Biochemist: The target is a bacterial carboxypeptidase regulatory-like domain-containing protein: MAAAGLVGCGEDRGLVPVTGTVTYNGEPVAGGEILFTPQDGSHAARGPLDDSGRYRLGTYGPRDGAVTGMHDVAVILRGPDKPVPEARKGQMMEEDMQGSGDPLIPERYFSPLTSGLTAEVTDDGSNEFDFTLTD

Our starting design is a 78-residue minibinder: SSYYYRYSGNYYPYYIGFYDFAYENRGKSIKEMKKILLEGIKEILENFPFSPEERERLYRKYRERLERQFKRYEEEQQ

In silico complex, binder last:
Amino acid sequence: MAAAGLVGCGEDRGLVPVTGTVTYNGEPVAGGEILFTPQDGSHAARGPLDDSGRYRLGTYGPRDGAVTGMHDVAVILRGPDKPVPEARKGQMMEEDMQGSGDPLIPERYFSPLTSGLTAEVTDDGSNEFDFTLTD
Amino acid sequence: SSYYYRYSGNYYPYYIGFYDFAYENRGKSIKEMKKILLEGIKEILENFPFSPEERERLYRKYRERLERQFKRYEEEQQ
């Protein structure tokens, strides 16, 4: 079963490589995540942002690319999850606090609805998209 | 405001994308999933200082995208 014919890969599913960088006020958006949501309703892609603010998108698994077409883009970076409030201990679990950290970039970027960011992914280009975020 | 919604990571399209949301909610009906996501879109839009006209435009835009995503999802389930 070492042959590729039984296991799909990104190019077999219409995915192409997509990479780039994200900065905010001249600094890398490090440790966050970027999300590409196709405007046609196809599968979204996402990727973690490394310490230099670089990403490589994956759809069905890490780094396997994104579908072609126009995408709305979101960039998410929060601080650490907040602890369960003392008044709620015993009633809440720590996993209920996932995503509770303070935004470290303007929160409008956290949704493709509100970010204003787009990218057109093509099957014959480099698909490198760099984003400079502002206040 | 929904405390769970903001801290659970269940915000679509904000956190996890449509297909990851659908997988995490696979015990729910399509109707229930649509309701959750549309309510989430309304909440997101109300938290930003959009004019009423812009808010309605964005809501309609994303509702139409969600309808297309659910149609594709339903086809893939068959």
């Amino acid at each position: 079963m070492a042959a590729a014919g039984l296991v799909g890969c990104g190019e077999d599913r219409g995915l192409v490589p997509v990479t780039g960088t994200v900065t905010y006020n001249g600094e890398p958006v490090a440790g966050g995540e970027i999300l590409f949501t196709p405007q046609d309703g196809s599968h979204a892609a996402r990727g973690p942002l490394d310490d230099s603010g670089r990403y490589r998108l994956g759809t069905y698994g890490p780094r396997d690319g994104a579908v072609t077409g126009m995408h709305d883009v979101a960039v998410i970076l929060r601080g650490p999850d907040k602890p369960v409030p003392e008044a709620r201990k015993g009633q809440m679990m720590e996993e209920d606090m996932q995503g509770s950290g303070d935004p470290l970039i303007p929160e409008r970027y956290f949704s493709p609805l509100t970010s204003g960011l787009t990218a057109e992914v093509t099957d014959d280009g480099s698909n490198e998209f760099d984003f400079t975020l502002t206040d | 405001s929904s405390y769970y919604y903001r801290y659970s990571g269940n915000y679509y399209p904000y956190y996890i994308g449509f297909y990851d949301f659908a997988y995490e909610n696979r015990g729910k009906s399509i109707k229930e999933m649509k309701k959750i996501l549309l309510e989430g879109i309304k909440e997101i839009l109300e938290n930003f200082p959009f004019s009423p006209e812009e808010r309605e435009r964005l809501y309609r835009k994303y509702r139409e995208r969600l309808e297309r995503q659910f149609k594709r999802y339903e086809e893939e389930q068959q």

How does it sit?

Structural biologist: It has no reliable placement on the target. All structures and binding effects here are computed from modelled interfaces, not measured.

Biochemist: Binder P13 is in a loop and Y62 in helix 4, neither with known contacts. Should I worry that P13Y with Y62K might wreck binding?

Structural biologist: Yes, binding is predicted to worsen. With neither version placed reliably, I can't say why.

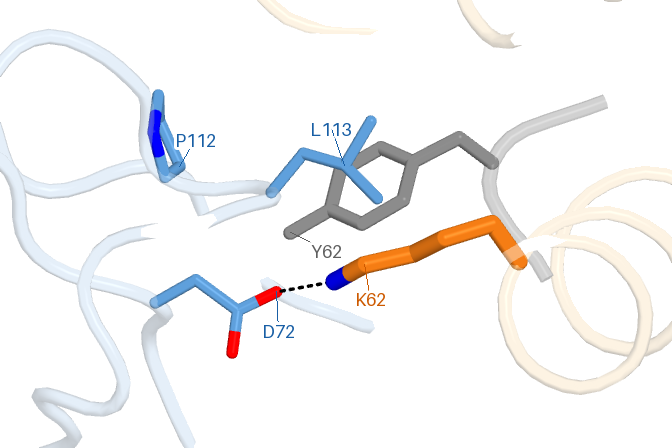
Y62K near target D72, P112 and L113, with the old side chain gray, the new one orange and target residues blue. Each close-up shows one of several predicted models, with close polar atoms joined by dashes; the discussion ignores those that don't recur across predictions.

Biochemist: Rank D20G in helix 2 plus E76W in helix 4, also without known contacts, against the start.

Structural biologist: The start is predicted to bind more strongly. The mutant remains unplaced, though glycine may loosen helix 2.

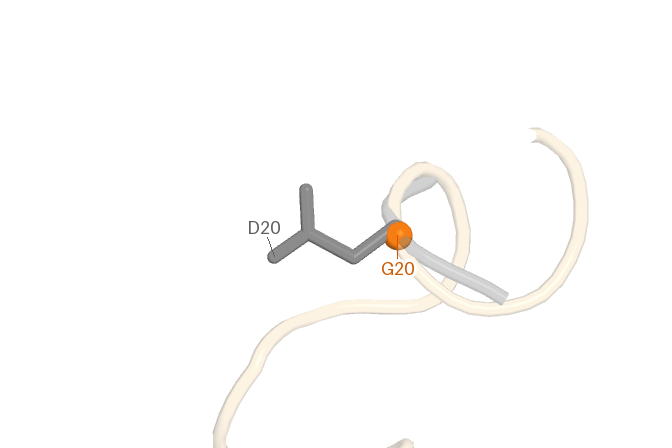
D20G, with no target residue close enough to draw.

Biochemist: Is the loop swap Y15N harmful or helpful?

Structural biologist: Neither, apparently. There are no trustworthy contacts to compare.

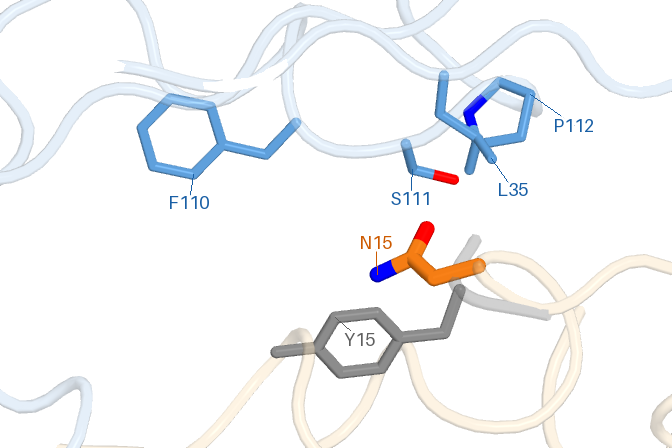
Y15N near target L35, F110, S111 and P112.

Biochemist: Would you expect Y3W in helix 1, with S8T in the following loop, to help?

Structural biologist: No, predicted engagement seems unaffected, and the placement stays uncertain.

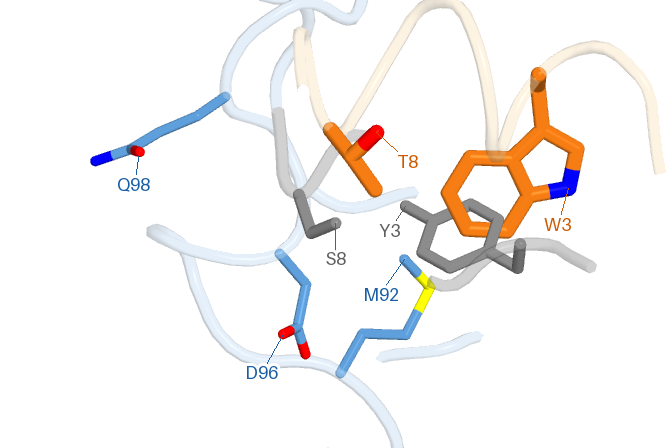
Y3W and S8T near target M92, D96 and Q98.

Biochemist: Could R6Q with Y7S, both in helix 1, damage binding?

Structural biologist: They seem to leave predicted binding alone. The binder is still unplaced, so we keep the start.

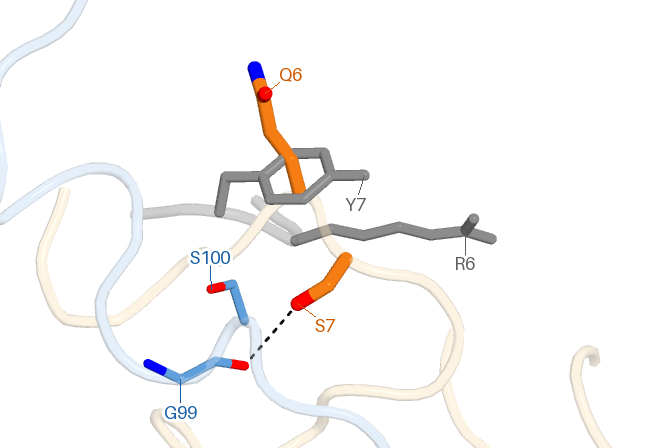
R6Q and Y7S near target G99 and S100.

Biochemist: How does Y7K with the loop swap I16L rank against it?

Structural biologist: The mutant is predicted to be stronger and becomes the working design. A pose emerges, with binder L16 brushing target T37 and A44, while K7 has no lasting partner. Such light contacts hardly explain the gain.

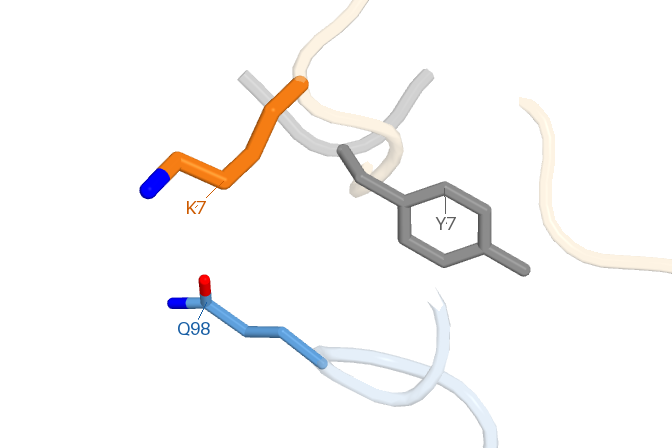
Y7K near target Q98.

Biochemist: Binder Y19, in helix 2, makes a backbone-to-backbone hydrogen bond with target G41 and rests against target S42 and H43. Is Y19R harmful or helpful?

Structural biologist: Helpful, the predictions say, so we carry it forward. Arginine keeps those contacts, and binder I41 now packs against target L113. The backbone bond needs no particular side chain, and a flexible arginine may let the binder settle more closely.

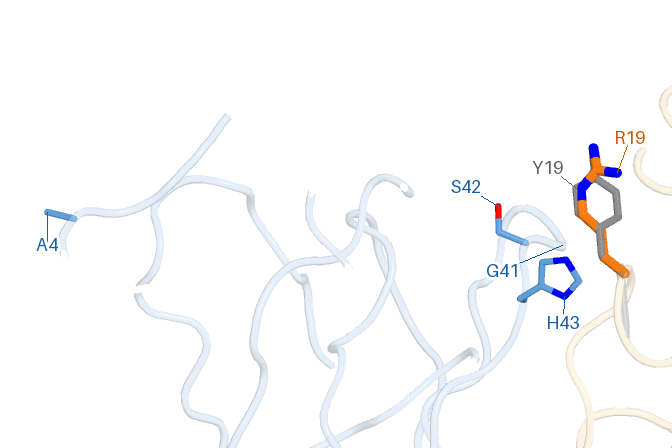
Y19R with target G41, S42 and H43.

Biochemist: In the binder's loops, L16 and G17 skim target T37 and A44, and F48 lies against target E107, R108 and T114. Would you expect L16P, G17K and F48Y to help?

Structural biologist: No, they should hinder engagement. All three positions lose steady contact and the binder shifts. Binder Y15 reaches target T37 and binder R72 forms a salt bridge with target D40, but helix 2 loses its hydrogen bonds to target G41 and H43. That loss may be the cost.

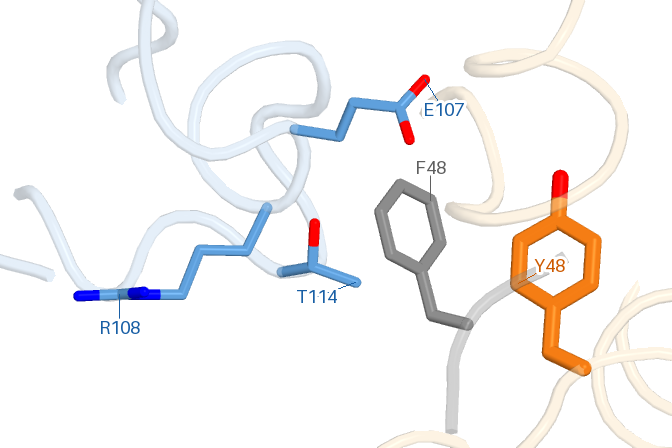
F48Y with target E107, R108 and T114.

Biochemist: Binder S1 grazes target E107, R19 holds the target's G41 loop, and I41 in helix 3 meets target L113. Should S1G, R19K and I41F worry me?

Structural biologist: Yes, predicted binding is far worse, with no reliable pose left. Phenylalanine might crowd target L113, or lysine might replace arginine poorly; I can't separate the swaps.

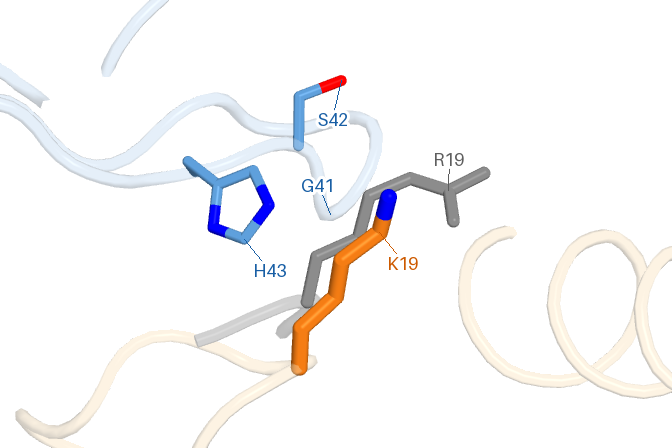
R19K with target G41, S42 and H43.

Biochemist: Binder D20 hydrogen-bonds to target H43 and the backbone of target A44. Binder Y5 and R72 just reach target R78 and D40, respectively. Rank Y5F, D20A and R72V together against the working design.

Structural biologist: The working design is predicted to bind more strongly. Binder F5 and V72 lose touch, and A20 only brushes target H43. Alanine lacks the carboxylate that accepts hydrogen bonds, a likely cost despite new bonds from binder K7 and L16 to the target's backbone.

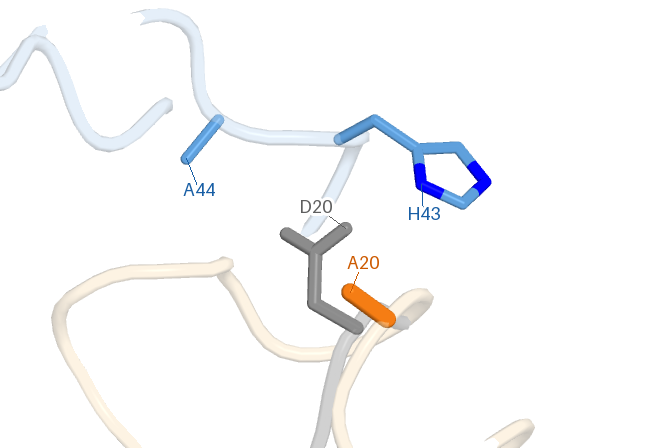
D20A with target H43 and A44.

Biochemist: Binder S8 has no steady partner, F48 lies on target E107, R108 and T114, and Y62 on target L113. Are S8G, F48L and Y62H harmful or helpful?

Structural biologist: Helpful, apparently, and all three join the working design. The pose shifts, and binder G8 forms a backbone hydrogen bond with target D96. Binder L48 keeps the same neighbors, while H62 both packs on target L113 and hydrogen-bonds to its backbone. The added bonds plausibly help, though no swap is isolated.

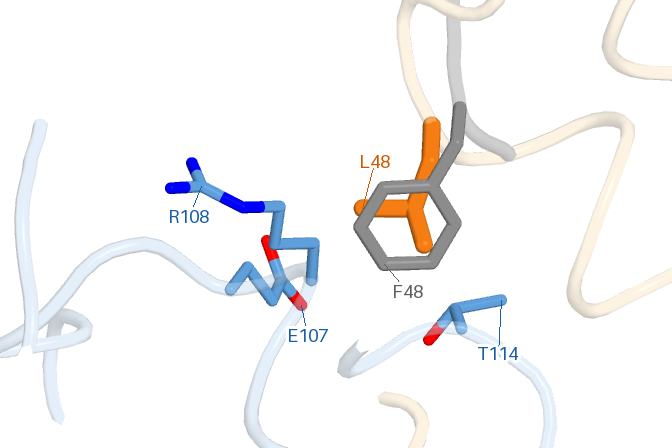
F48L with target E107, R108 and T114.

Biochemist: Binder N10 rests on target S100, L16 grazes target L35, A44 and R46, and I44 in helix 3 grazes target S111, L113 and T114. Would N10E, L16P and I44H help?

Structural biologist: No, they should hinder engagement severely, and the pose becomes unreliable. Both mutants containing L16P fare badly, so proline may distort that loop, but it never comes alone.

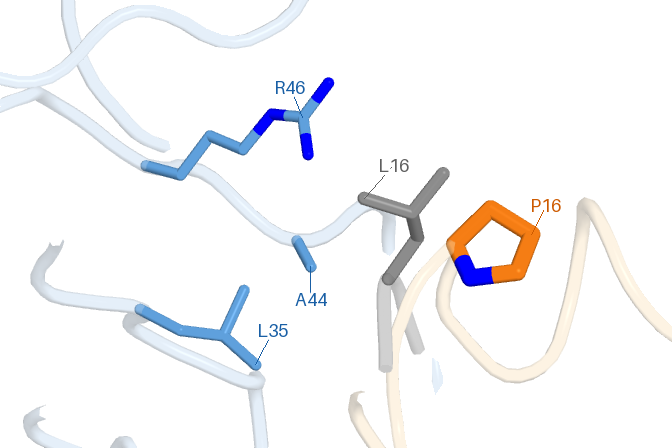
L16P with target L35, A44 and R46.

Biochemist: Binder K42, in helix 3, has no regular target contact. Is K42R a risk?

Structural biologist: No, predicted binding holds. Arginine keeps the charge and finds no partner either, so we stay with lysine.

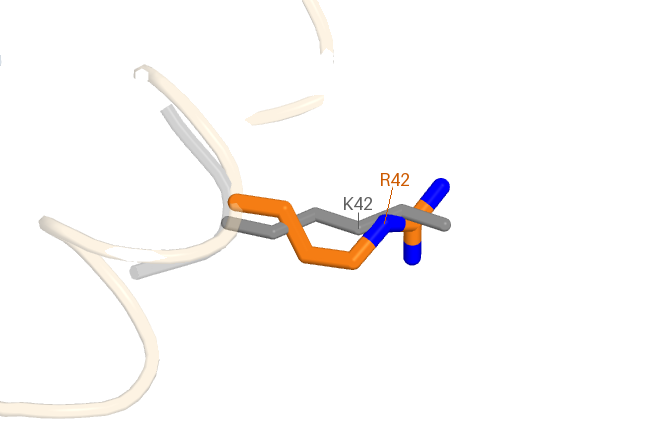
K42R, with no target residue within drawing range.

Biochemist: Binder Y5 in helix 1 and Y23 in helix 2 currently lack steady contacts. How does Y5N with Y23D rank?

Structural biologist: Its predicted binding is stronger, making it the working design. Binder N5 brushes target Q98 and G99, and D23 brushes target H43. The pose shifts, bringing binder Y14 against target L113. Shedding bulky, idle rings may allow better seating.

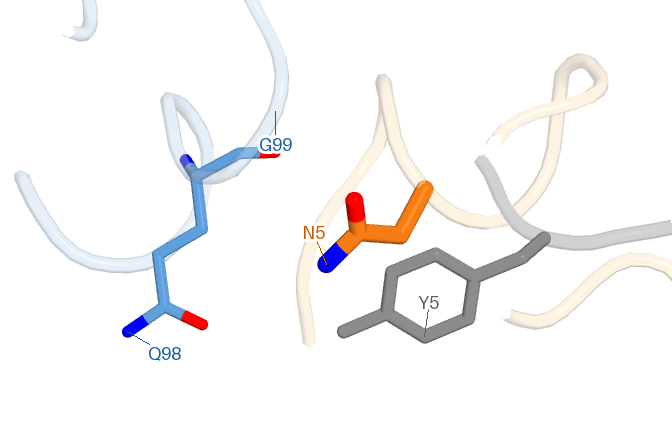
Y5N with target Q98 and G99.

Biochemist: Binder Y11 in a loop and K35 in helix 3 also lack partners. Do Y11F and K35R harm or help?

Structural biologist: Neither, apparently. Both conservative replacements stay out of contact, so we leave them behind.

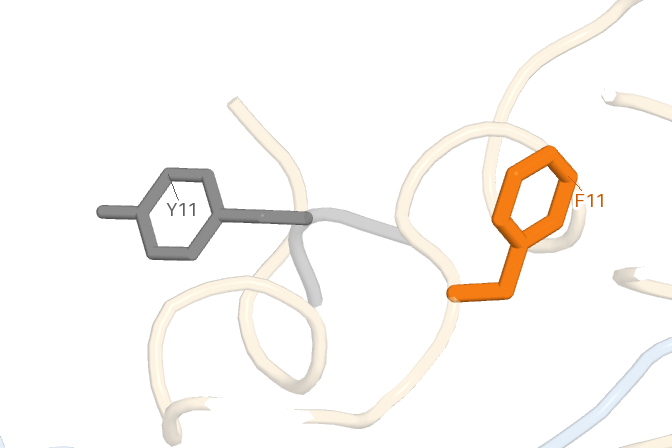
Y11F, with no target residue near enough to show.

Biochemist: Binder I44 packs against target L113, while K7 and Y11 touch nothing consistently. Would you expect K7G, Y11F and I44V to help?

Structural biologist: No, engagement seems unaffected, so nothing carries forward. Valine still reaches target L113, and the other two remain free. In a shifted pose, binder Y3 gains target R46, G61 and P62, perhaps offsetting contacts lost by binder Y14, Y15 and R72.

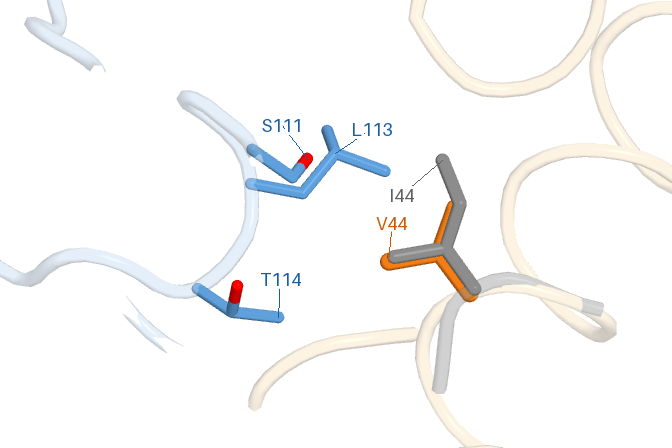
I44V with target S111, L113 and T114.

Biochemist: Binder N47, in helix 3, has no steady partner. Might N47Y wreck binding?

Structural biologist: No, it is predicted to leave binding alone. Tyrosine packs on target E107 and hydrogen-bonds to it, but perhaps only replaces water there. We keep asparagine.

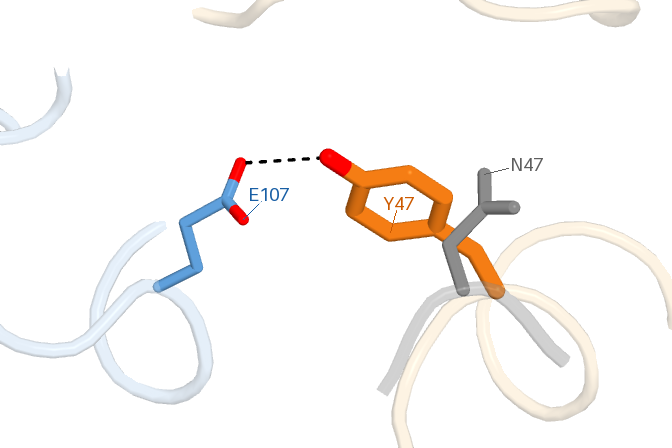
N47Y with target E107.

Biochemist: Binder G17 skims target T37, S42 and A44, and L45 in helix 3 skims target T114. Rank G17S with L45F.

Structural biologist: The working design is predicted to bind far more strongly. Binder S17 bonds to the backbone of target S42 and presses on H43 and A44 beside it, while binder F45 packs on target T114. Yet the pose shifts, and binder Y15 leaves target L35. Extra bulk may pry a close fit out of alignment.

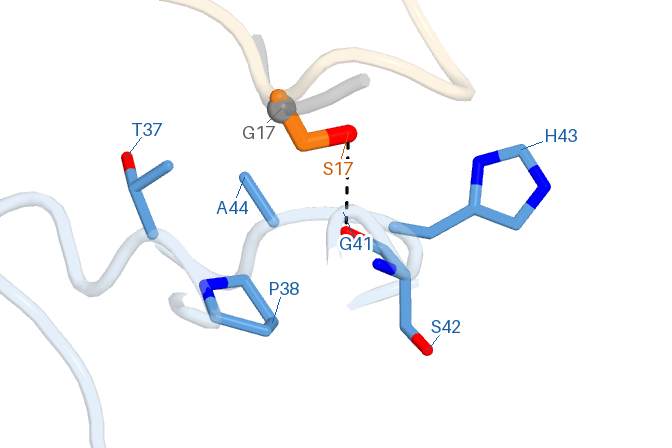
G17S with target T37, S42, H43 and A44.

Biochemist: Binder R6 and N10 now make no steady contacts. Is R6F with N10G harmful or helpful?

Structural biologist: Neither, apparently, so we keep neither. Binder G10 stays free and F6 lands on target L35, but the shift takes binder Y15 off that leucine and Y14 off target L113. It looks like an even trade.

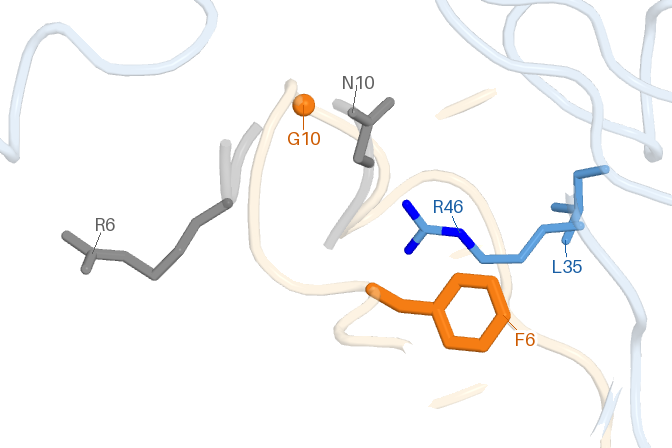
R6F and N10G near target L35 and R46.

Biochemist: Which design is best overall?

Structural biologist: The one carrying Y5N, Y7K, S8G, I16L, Y19R, Y23D, F48L and Y62H, with a confident interface and far better predicted binding than the start: SSYYNRKGGNYYPYYLGFRDFADENRGKSIKEMKKILLEGIKEILENLPFSPEERERLYRKHRERLERQFKRYEEEQQ

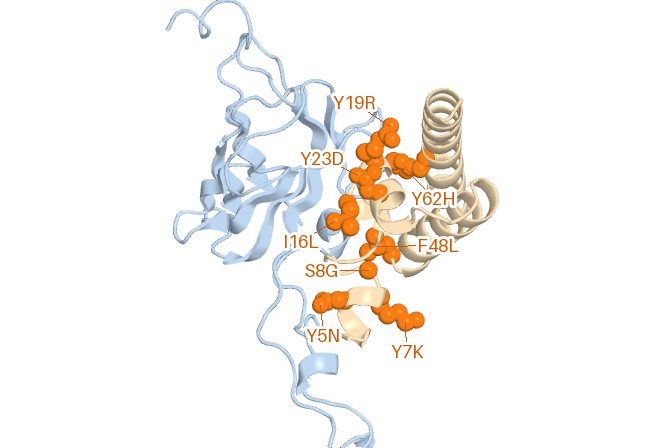
The final complex, with the target pale blue, the binder pale orange and side chains differing from the start as orange spheres.

Biochemist: So what does this target want?

Structural biologist: The predictions favor two main grips. One holds the target's loop from Q39 to A44, using binder F18 for packing, R19 for packing and a backbone bond, and D20 for its carboxylate. Polar binder Q69 and R72 bond to that loop's backbone, while binder R65 forms a salt bridge with target D72.

The other surrounds target L113 and T114 with aliphatic binder I41, I44 and L48, aromatic Y14 and F50, and H62, which both packs and hydrogen-bonds. Binder Y15 also covers target L35.

The predictions disfavor proline at binder position 16, anything larger than glycine at 17, losing the aspartate at 20, and bulky rings at 41, 44 or 45. Those warnings are tentative, since each comes from combined swaps. An added contact seems worth little unless the existing grips stay seated.